# A nanobody against an AMP-binding enzyme C-terminal domain

The starting design is a 113-residue nanobody that sits across a helix and a neighboring loop of its target, an AMP-binding enzyme C-terminal domain-containing protein.

Target: MINRGGEKIFPREIEEFLHTHPKIAEAHVVGVPDARMGEEICAWIKCKSGETITEEELKRFCKENLSHFKIPKYIKFVDTFPLTITGKVQKFIIREQATTELKLGETKSVLSAKE

Starting nanobody: EVQLVESGGGVVQPGGSLRLSCVASRIIIRDAPMAWYRQTPGNQRDWLATIFSSGGIDYADSVKGRFTVSRDNAKNTVYLQMNSLRPEDTALYYCRDSKGLYWGQGTLVTVSS

Co-folded model of the target and the binder:
Amino acid sequence: MINRGGEKIFPREIEEFLHTHPKIAEAHVVGVPDARMGEEICAWIKCKSGETITEEELKRFCKENLSHFKIPKYIKFVDTFPLTITGKVQKFIIREQATTELKLGETKSVLSAKE
Amino acid sequence: EVQLVESGGGVVQPGGSLRLSCVASRIIIRDAPMAWYRQTPGNQRDWLATIFSSGGIDYADSVKGRFTVSRDNAKNTVYLQMNSLRPEDTALYYCRDSKGLYWGQGTLVTVSS
């Protein structure tokens, strides 16, 4: 569950929605820290072989088919996901990598604690 | 072949109610997101609502509070209860199996005085 500005957001529902796009093979959704909202939605997207989609095209697809507060703020297109030795996707690693790459781990703790 | 059949459309006065049905065949809807859309002539289809496999429901702002989606897995049917209908709700209404990208044929709703 992601708590975005008081809204409860379930990653599995957004993943189910993203899988309806004909060019998406696999999607994993995590929450990342956000100074204003507490958490924001981050989606890592693997496209089907030979397919490409831009972030702009994907956000437009979301705007036309999903409530605005459920639209991922951060989108990353990937070829692979972080896996365990048994091949299982590790969403906590996705969250940690996304937080680091987006520089969201630096503290605004006073503001975040207020929210 | 997969078929989605909408029904329940008709002519109704403003403020009235209608209940639409979408019966699916040759697919099982309980484990897939199902969605409702509508379309007016000359415009693209507008998303209205989605019911997820979890049972969670997402509504477009334009219909939130007036429309309710439900699903009867035993009858392989999704419903759209439409209340407080307005003239701008006049459209061809479609259901969609989002996992399989299947569309129904649509059912016409006309709201006029």

All structures and changes in binding here come from computation, not measurement. Numbering is sequential along each chain, with no antibody scheme, and residues belong to the binder unless marked as the target's.

On the helix, Phe52 and Ser54 meet target Glu13, Pro33 and Ser53 meet target Glu16, and Ser98 rests on target Thr20. At the loop, framework Tyr37 hydrogen-bonds to target Asn65, and framework Trp47 lies across target Asn65, Leu66 and Ser67. Asp58 and the Tyr59 backbone hydrogen-bond to target Ser67, and Asp58 also forms a salt bridge with target Lys70.

## The CDRs along the helix and loop

Benchmarked against the starting design, the variant with proline in place of Ser98 and threonine in place of Lys99 ranks lower for predicted binding. Both CDR3 positions sit by target Thr20, which Ser98 leans on and Lys99 only grazes. The variant has no reliable pose from which to read new contacts, but proline may constrain the loop awkwardly.

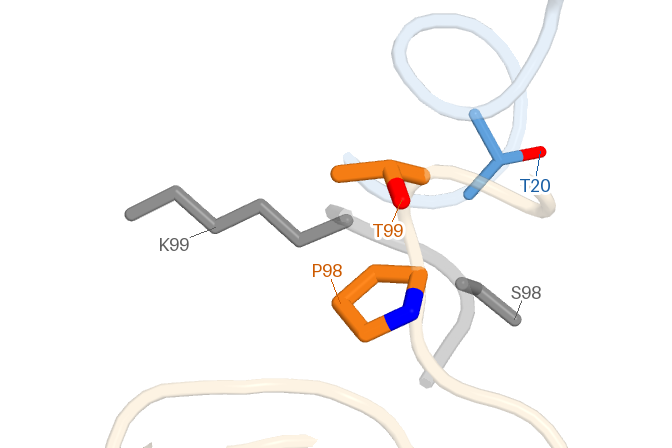
Pro98 and Thr99 are overlaid on the earlier pose near target Thr20, with old side chains gray, new ones orange and target residues blue. Dashes in these pictures mark polar contacts in a single prediction; only those that persist from model to model count as bonds in the text.

Tryptophan in place of Phe52, threonine in place of Ser53 and methionine in place of Lys99: a worse predicted binder. Phe52 originally lies against target Glu13, while Ser53 hydrogen-bonds to target Glu16 through side chain and backbone. The new placement is uncertain; a larger ring beside a branched residue may crowd this part of CDR2.

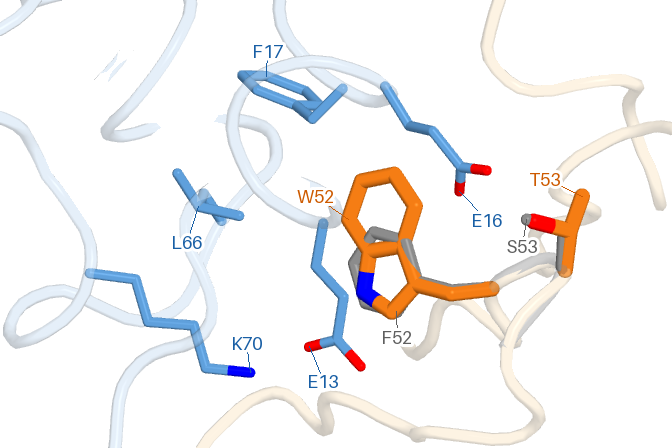
Trp52 and Thr53 are overlaid on the earlier pose near target Glu13, Glu16 and Phe17.

In terms of predicted binding, glutamate in place of Asp58 with valine in place of Leu101 makes the binder inferior to the running best. Leu101 hardly reaches target Thr20, whereas Asp58 links target Ser67 and Lys70. Glutamate keeps the charge but may overshoot those partners, though no dependable pose confirms this.

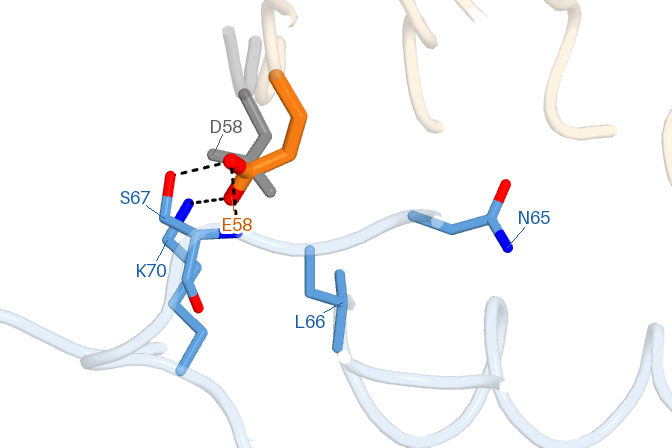
Glutamate in place of Asp58 is shown with target Asn65, Leu66, Ser67 and Lys70.

Grafting on isoleucine in place of Pro33, proline in place of Ser53 and serine in place of Leu101 is predicted to loosen the binder's grip. Pro33 and Ser53 both contact target Glu16 beforehand, and the variant finds no settled position. Proline at 53 has neither a hydroxyl nor a backbone NH, so it plausibly surrenders the hydrogen bonds without compensation.

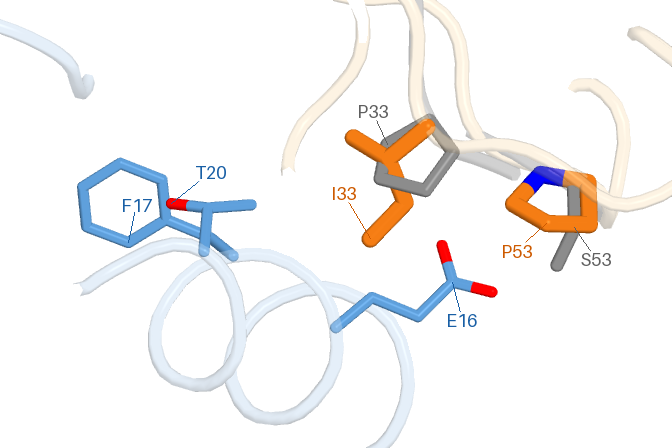
Ile33 and Pro53 are overlaid on the earlier pose near target Glu16, Phe17 and Thr20.

Consider asparagine in place of Ser53, lysine in place of Ser54 and histidine in place of Ser98: probably looser than the running best, by prediction. These serines fit against target Glu16, Glu13 and Thr20, respectively. Lysine looks attractive beside glutamate, but no convincing complex emerges, perhaps because every replacement adds polar bulk against the helix.

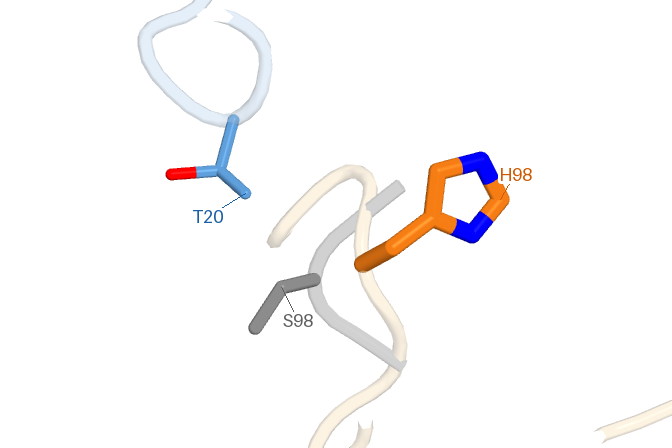
Histidine in place of Ser98 is overlaid on the earlier pose near target Thr20.

Against this target, aspartate in place of Ser53 with glutamate in place of Arg96 is computed to be unfavorable. Arg96 has no lasting target contact, but Asp53 would put a negative charge where serine donates a hydrogen bond to target Glu16. Repulsion is a reasonable guess, with the pose unresolved.

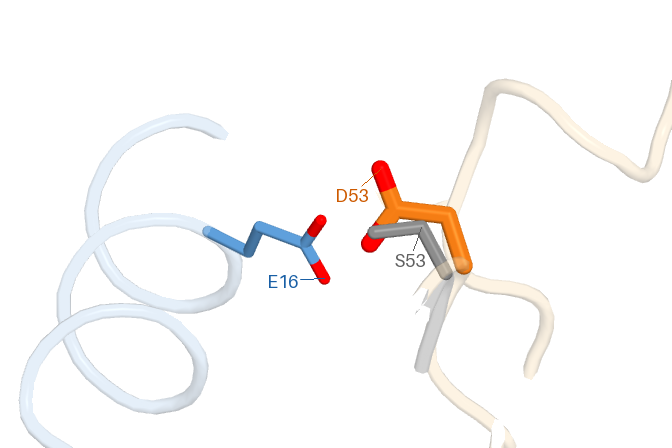
Aspartate in place of Ser53 is overlaid on the earlier pose near target Glu16.

Benchmarked against the running best, still the starting design, the variant with leucine in place of both Pro33 and Ser53 and valine in place of Ser98 ranks higher for predicted binding. Leu33 keeps target Glu16, Val98 keeps target Thr20, and both now reach target Phe17. Leu53 trades hydrogen bonding for packing against target Glu16. Elsewhere, Trp47 picks up target Glu64, Phe52 reaches target Leu66, and Thr50 hydrogen-bonds to the backbone of target Asn65.

Covering an aromatic ring and the carbon stem of a glutamate with aliphatic side chains plausibly outweighs the lost polar bonds. No replacement can be credited alone, and all three carry forward.

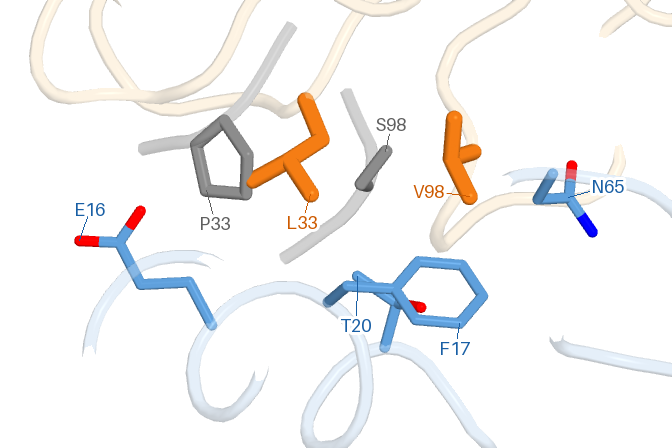
The replacements Leu33 and Val98 are shown with target Glu16, Phe17, Thr20 and Asn65.

## The CDR2 strand and the CDR3 edge

Asparagine in place of Asp58 and glycine in place of Lys99: a far worse predicted binder. A neutral amide cannot keep the salt bridge to target Lys70, and glycine removes a side chain that by now rests on target Thr20. Either loss, or a floppier CDR3, could explain why the variant lacks a clear pose.

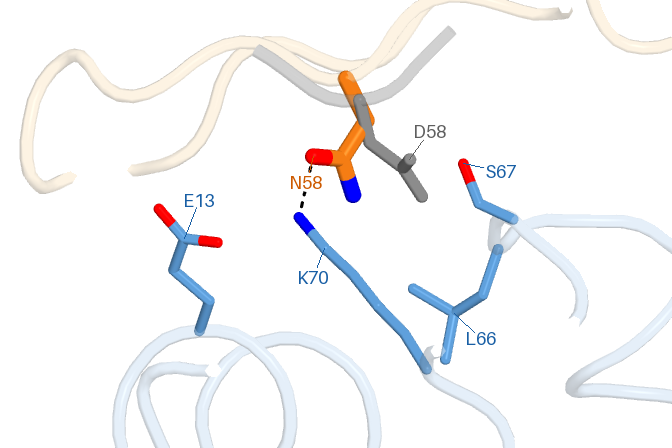
Asparagine in place of Asp58 is shown with target Glu13, Leu66, Ser67 and Lys70.

For binding the target, threonine in place of Ile57 with phenylalanine in place of Tyr59 is expected to make the binder superior to the running best. Ile57 only brushes target Lys70, whereas Thr57 hydrogen-bonds to it through the binder's backbone. Position 59 skims target Ser67 before and after, and the Thr50 bond to target Asn65 disappears. Since the new bond uses the backbone, the benefit may lie in how the strand sits. Both replacements stay.

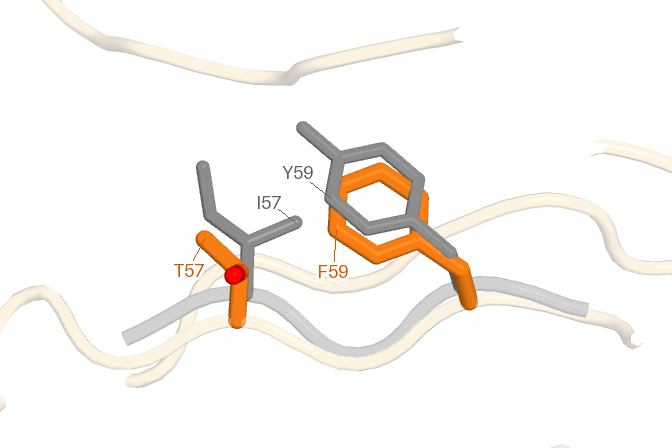
The replacements Phe59 and Thr57 are shown, with no target residue close enough to draw.

Grafting on threonine in place of Ile28, arginine in place of Asp31 and threonine in place of Lys99 improves the modelled grip. The contacts do not explain it: positions 28 and 31 make no steady contact in either form, Thr99 touches target Thr20 less than lysine does, and Trp47 loses target Glu64. All three carry forward. Thr99 also appears in the losing variant with Pro98, so a losing combination need not condemn each member.

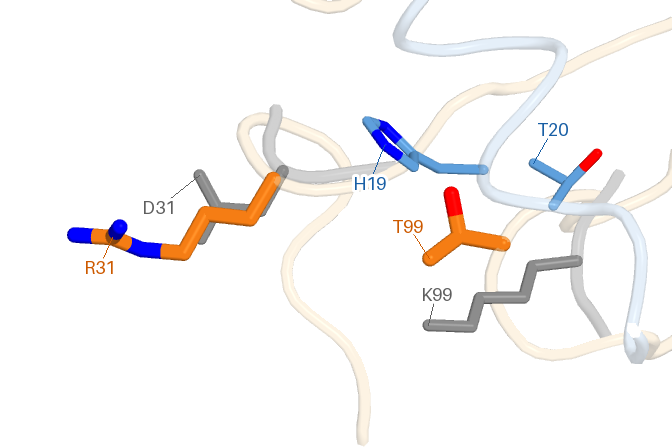
The replacements Thr99 and Arg31 are shown with target His19 and Thr20.

Take serine in place of Thr57, lysine in place of Asp58 and isoleucine in place of Leu101: probably far looser than the running best, as modelled. Thr57 and Asp58 both engage target Lys70, while Leu101 is marginal. No trustworthy pose results, and the likeliest cause is a positive charge facing target Lys70 where the salt bridge belongs.

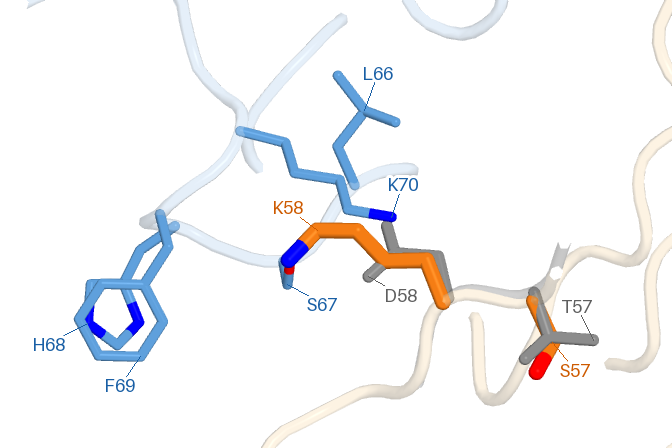
Lys58 and Ser57 are overlaid on the earlier pose near target residues Leu66 through Lys70.

## The helix face and its rim

Toward the target, isoleucine in place of Leu33 with aspartate in place of Gly100 is predicted to be strongly unfavorable. Leu33 covers target Glu16 and Phe17, Gly100 has no regular partner, and the new contacts are undetermined. Isoleucine branches nearer the backbone and may fit poorly, though losing glycine's flexibility or adding an acid could matter as much.

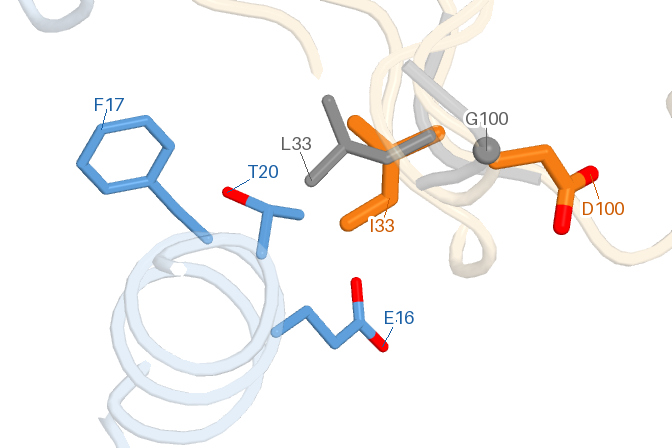
Ile33 and Asp100 are overlaid on the earlier pose near target Glu16, Phe17 and Thr20.

Compared with the running best, the variant with leucine in place of Phe52, valine in place of Gly56, asparagine in place of Asp58 and methionine in place of Leu101 ranks lower for predicted binding. Leu52 keeps target Glu13 and adds target Phe17, Val56 presses on target Glu13 where glycine scarcely reaches, and Met101 leaves target Thr20. Asn58 hydrogen-bonds to target Glu13, Ser67 and Lys70, but the salt bridge is gone.

The surroundings shift too. Tyr37 moves its hydrogen bond from target Asn65 to target Glu64, Trp47 gains target Glu64 but loses target Ser67, and Leu33 loses target Glu16. The new contacts apparently do not repay the loss of the charge pair and the earlier fit.

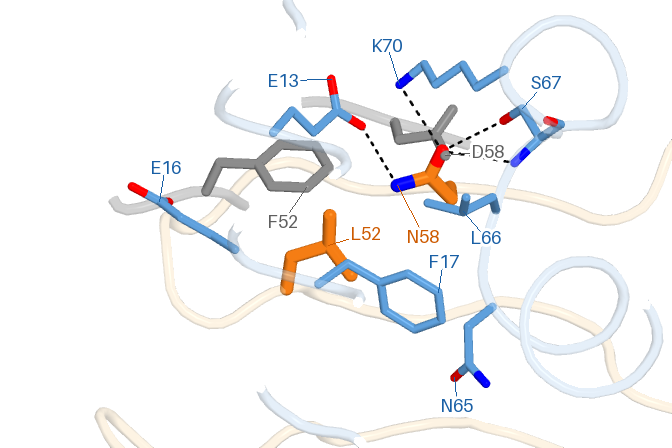
The replacements Asn58 and Leu52 are shown with target residues including Glu13, Phe17, Ser67 and Lys70.

Tyrosine in place of both Leu33 and Ser54, with alanine in place of Thr99: a much worse binder in the prediction. Thr99 is peripheral, but Leu33 fits against target Glu16 and Phe17, and Ser54 hydrogen-bonds to target Glu13. The variant cannot be placed reliably, perhaps because the rings need more room than the helix leaves.

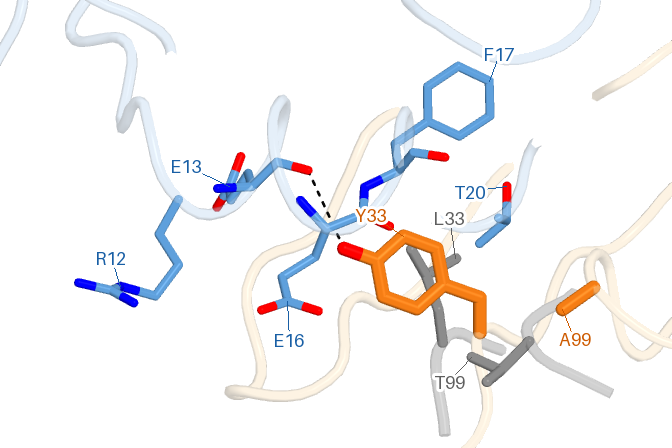
The replacements Tyr33 and Ala99 are shown with target residues including Glu16, Phe17 and Thr20.

In terms of computed binding, valine in place of both Leu33 and Leu53, arginine in place of Phe52 and tyrosine in place of Asp58 make the binder far inferior to the running best. The valines may fall short of target Glu16 and Phe17, and tyrosine gives up the charge pair with target Lys70. Arginine could in principle pair with target Glu13, but no credible pose supports that.

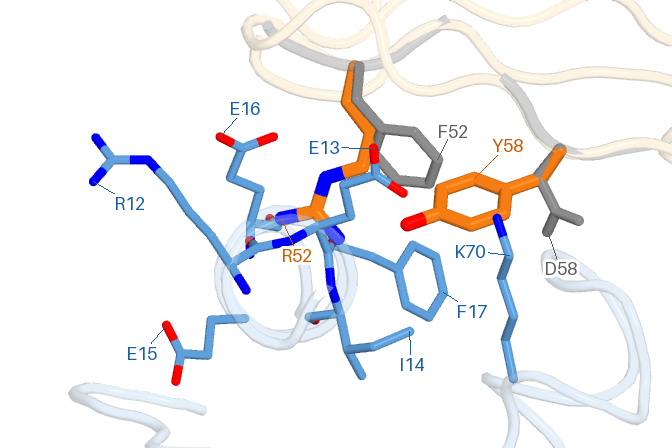
Arg52 and Tyr58 are overlaid on the earlier pose near target Glu13, Glu16, Phe17 and Lys70.

Grafting on valine in place of Ile29, serine in place of Ala32 and asparagine in place of both Gly100 and Leu101 tightens the predicted grip. None of the new residues holds a target contact, and of the old ones only Leu101 grazes target Thr20. The contacts therefore offer no explanation, although an effect on the shapes of CDR1 and CDR3 is possible. All four join the running best.

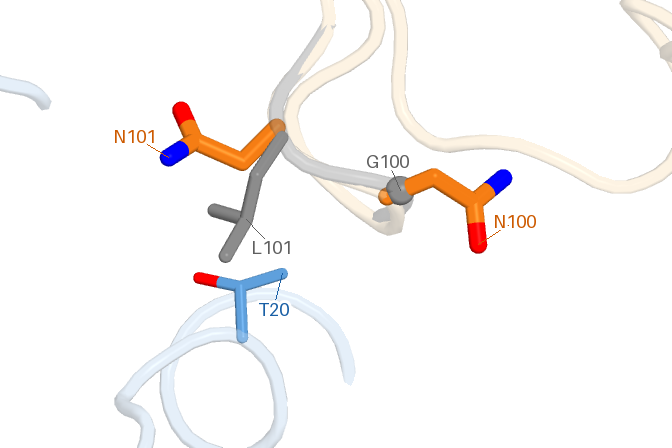
The replacements Asn101 and Asn100 are shown with target Thr20.

## Around target Lys70, Glu13 and Phe17

Consider arginine in place of Leu33, methionine in place of Leu53, aspartate in place of Thr57 and tyrosine in place of Asp58: probably much looser than the running best, by computation. This alters both the leucine packing on target Glu16 and Phe17 and the polar grip on target Ser67 and Lys70. The pose is uncertain, and an acid at 57 apparently cannot rescue the combination.

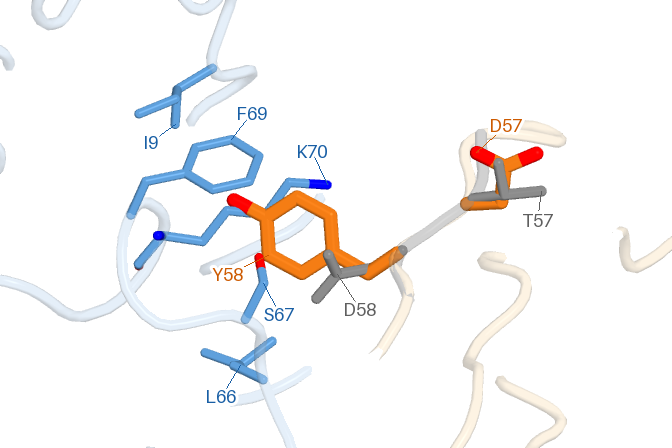
Tyr58 and Asp57 are overlaid on the earlier pose near target Leu66, Ser67, Phe69 and Lys70.

For this target, lysine in place of Gly56 with serine in place of Thr57 is modelled as highly unfavorable. Beforehand, Gly56 just skims target Glu13 and the Thr57 backbone bonds to target Lys70; afterward, no clear arrangement emerges. The turn may need glycine's flexibility, or serine may support the strand less well than threonine.

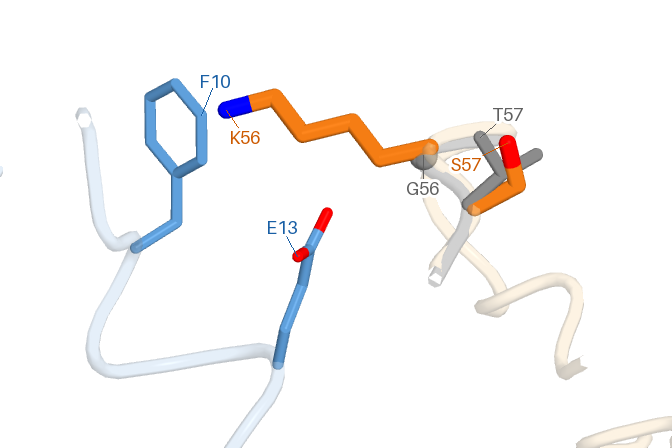
Lys56 and Ser57 are overlaid on the earlier pose near target Phe10 and Glu13.

Benchmarked against the running best, the variant with histidine in place of Leu33, phenylalanine in place of Val98 and serine in place of Thr99 ranks far lower for predicted binding. Leu33 lies on target Glu16 and Phe17, and Val98 on target Thr20, which Thr99 only brushes. Rigid rings may not fit where these aliphatic groups do, though there is no firm pose to check.

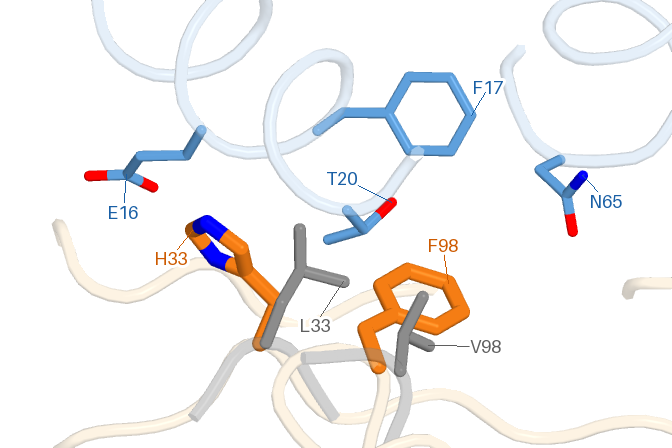
His33 and Phe98 are overlaid on the earlier pose near target Glu16, Phe17, Thr20 and Asn65.

## The interface as a whole

The overall best design carries Thr28, Val29, Arg31, Ser32 and Leu33 in CDR1; Leu53, Thr57 and Phe59 in CDR2; and Val98, Thr99, Asn100 and Asn101 in CDR3. It ranks far above the start for predicted binding, and its interface is modelled with confidence.

Final nanobody: EVQLVESGGGVVQPGGSLRLSCVASRITVRRSLMAWYRQTPGNQRDWLATIFLSGGTDFADSVKGRFTVSRDNAKNTVYLQMNSLRPEDTALYYCRDVTNNYWGQGTLVTVSS

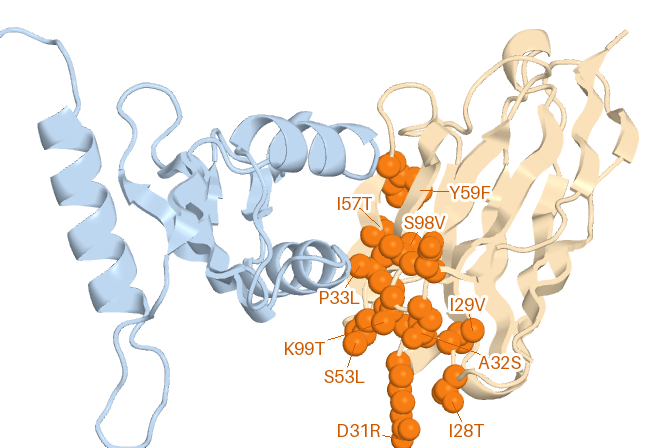
The final complex is shown with the target pale blue, the binder pale orange and side chains that differ from the start as orange spheres.

Along the helix, the predictions favor moderately sized aliphatic side chains: Leu33 on target Glu16 and Phe17, Leu53 on target Glu16, and Val98 on target Thr20. Beside target Glu13, they favor keeping the Phe52 ring, the small Ser54 hydroxyl and Gly56.

At the loop, they favor a short acid at 58, hydrogen-bonded to target Ser67 and paired with target Lys70; every variant that replaces Asp58 ranks lower. The Thr57 backbone adds a bond to target Lys70. Tyr37 and Trp47, never varied, supply a hydrogen bond and aromatic packing across target Asn65 to Ser67.

The predictions disfavor variants with aromatic rings at 33 or 98, early-branching side chains at 33 or 53, an acid at 53, or bulk at 54 and 56. Placing lysine or arginine directly opposite the target's glutamates never comes out ahead, whereas polar residues are accommodated at peripheral positions such as 28, 31 and 101. Because every variant combines replacements, these preferences are inferences from combinations.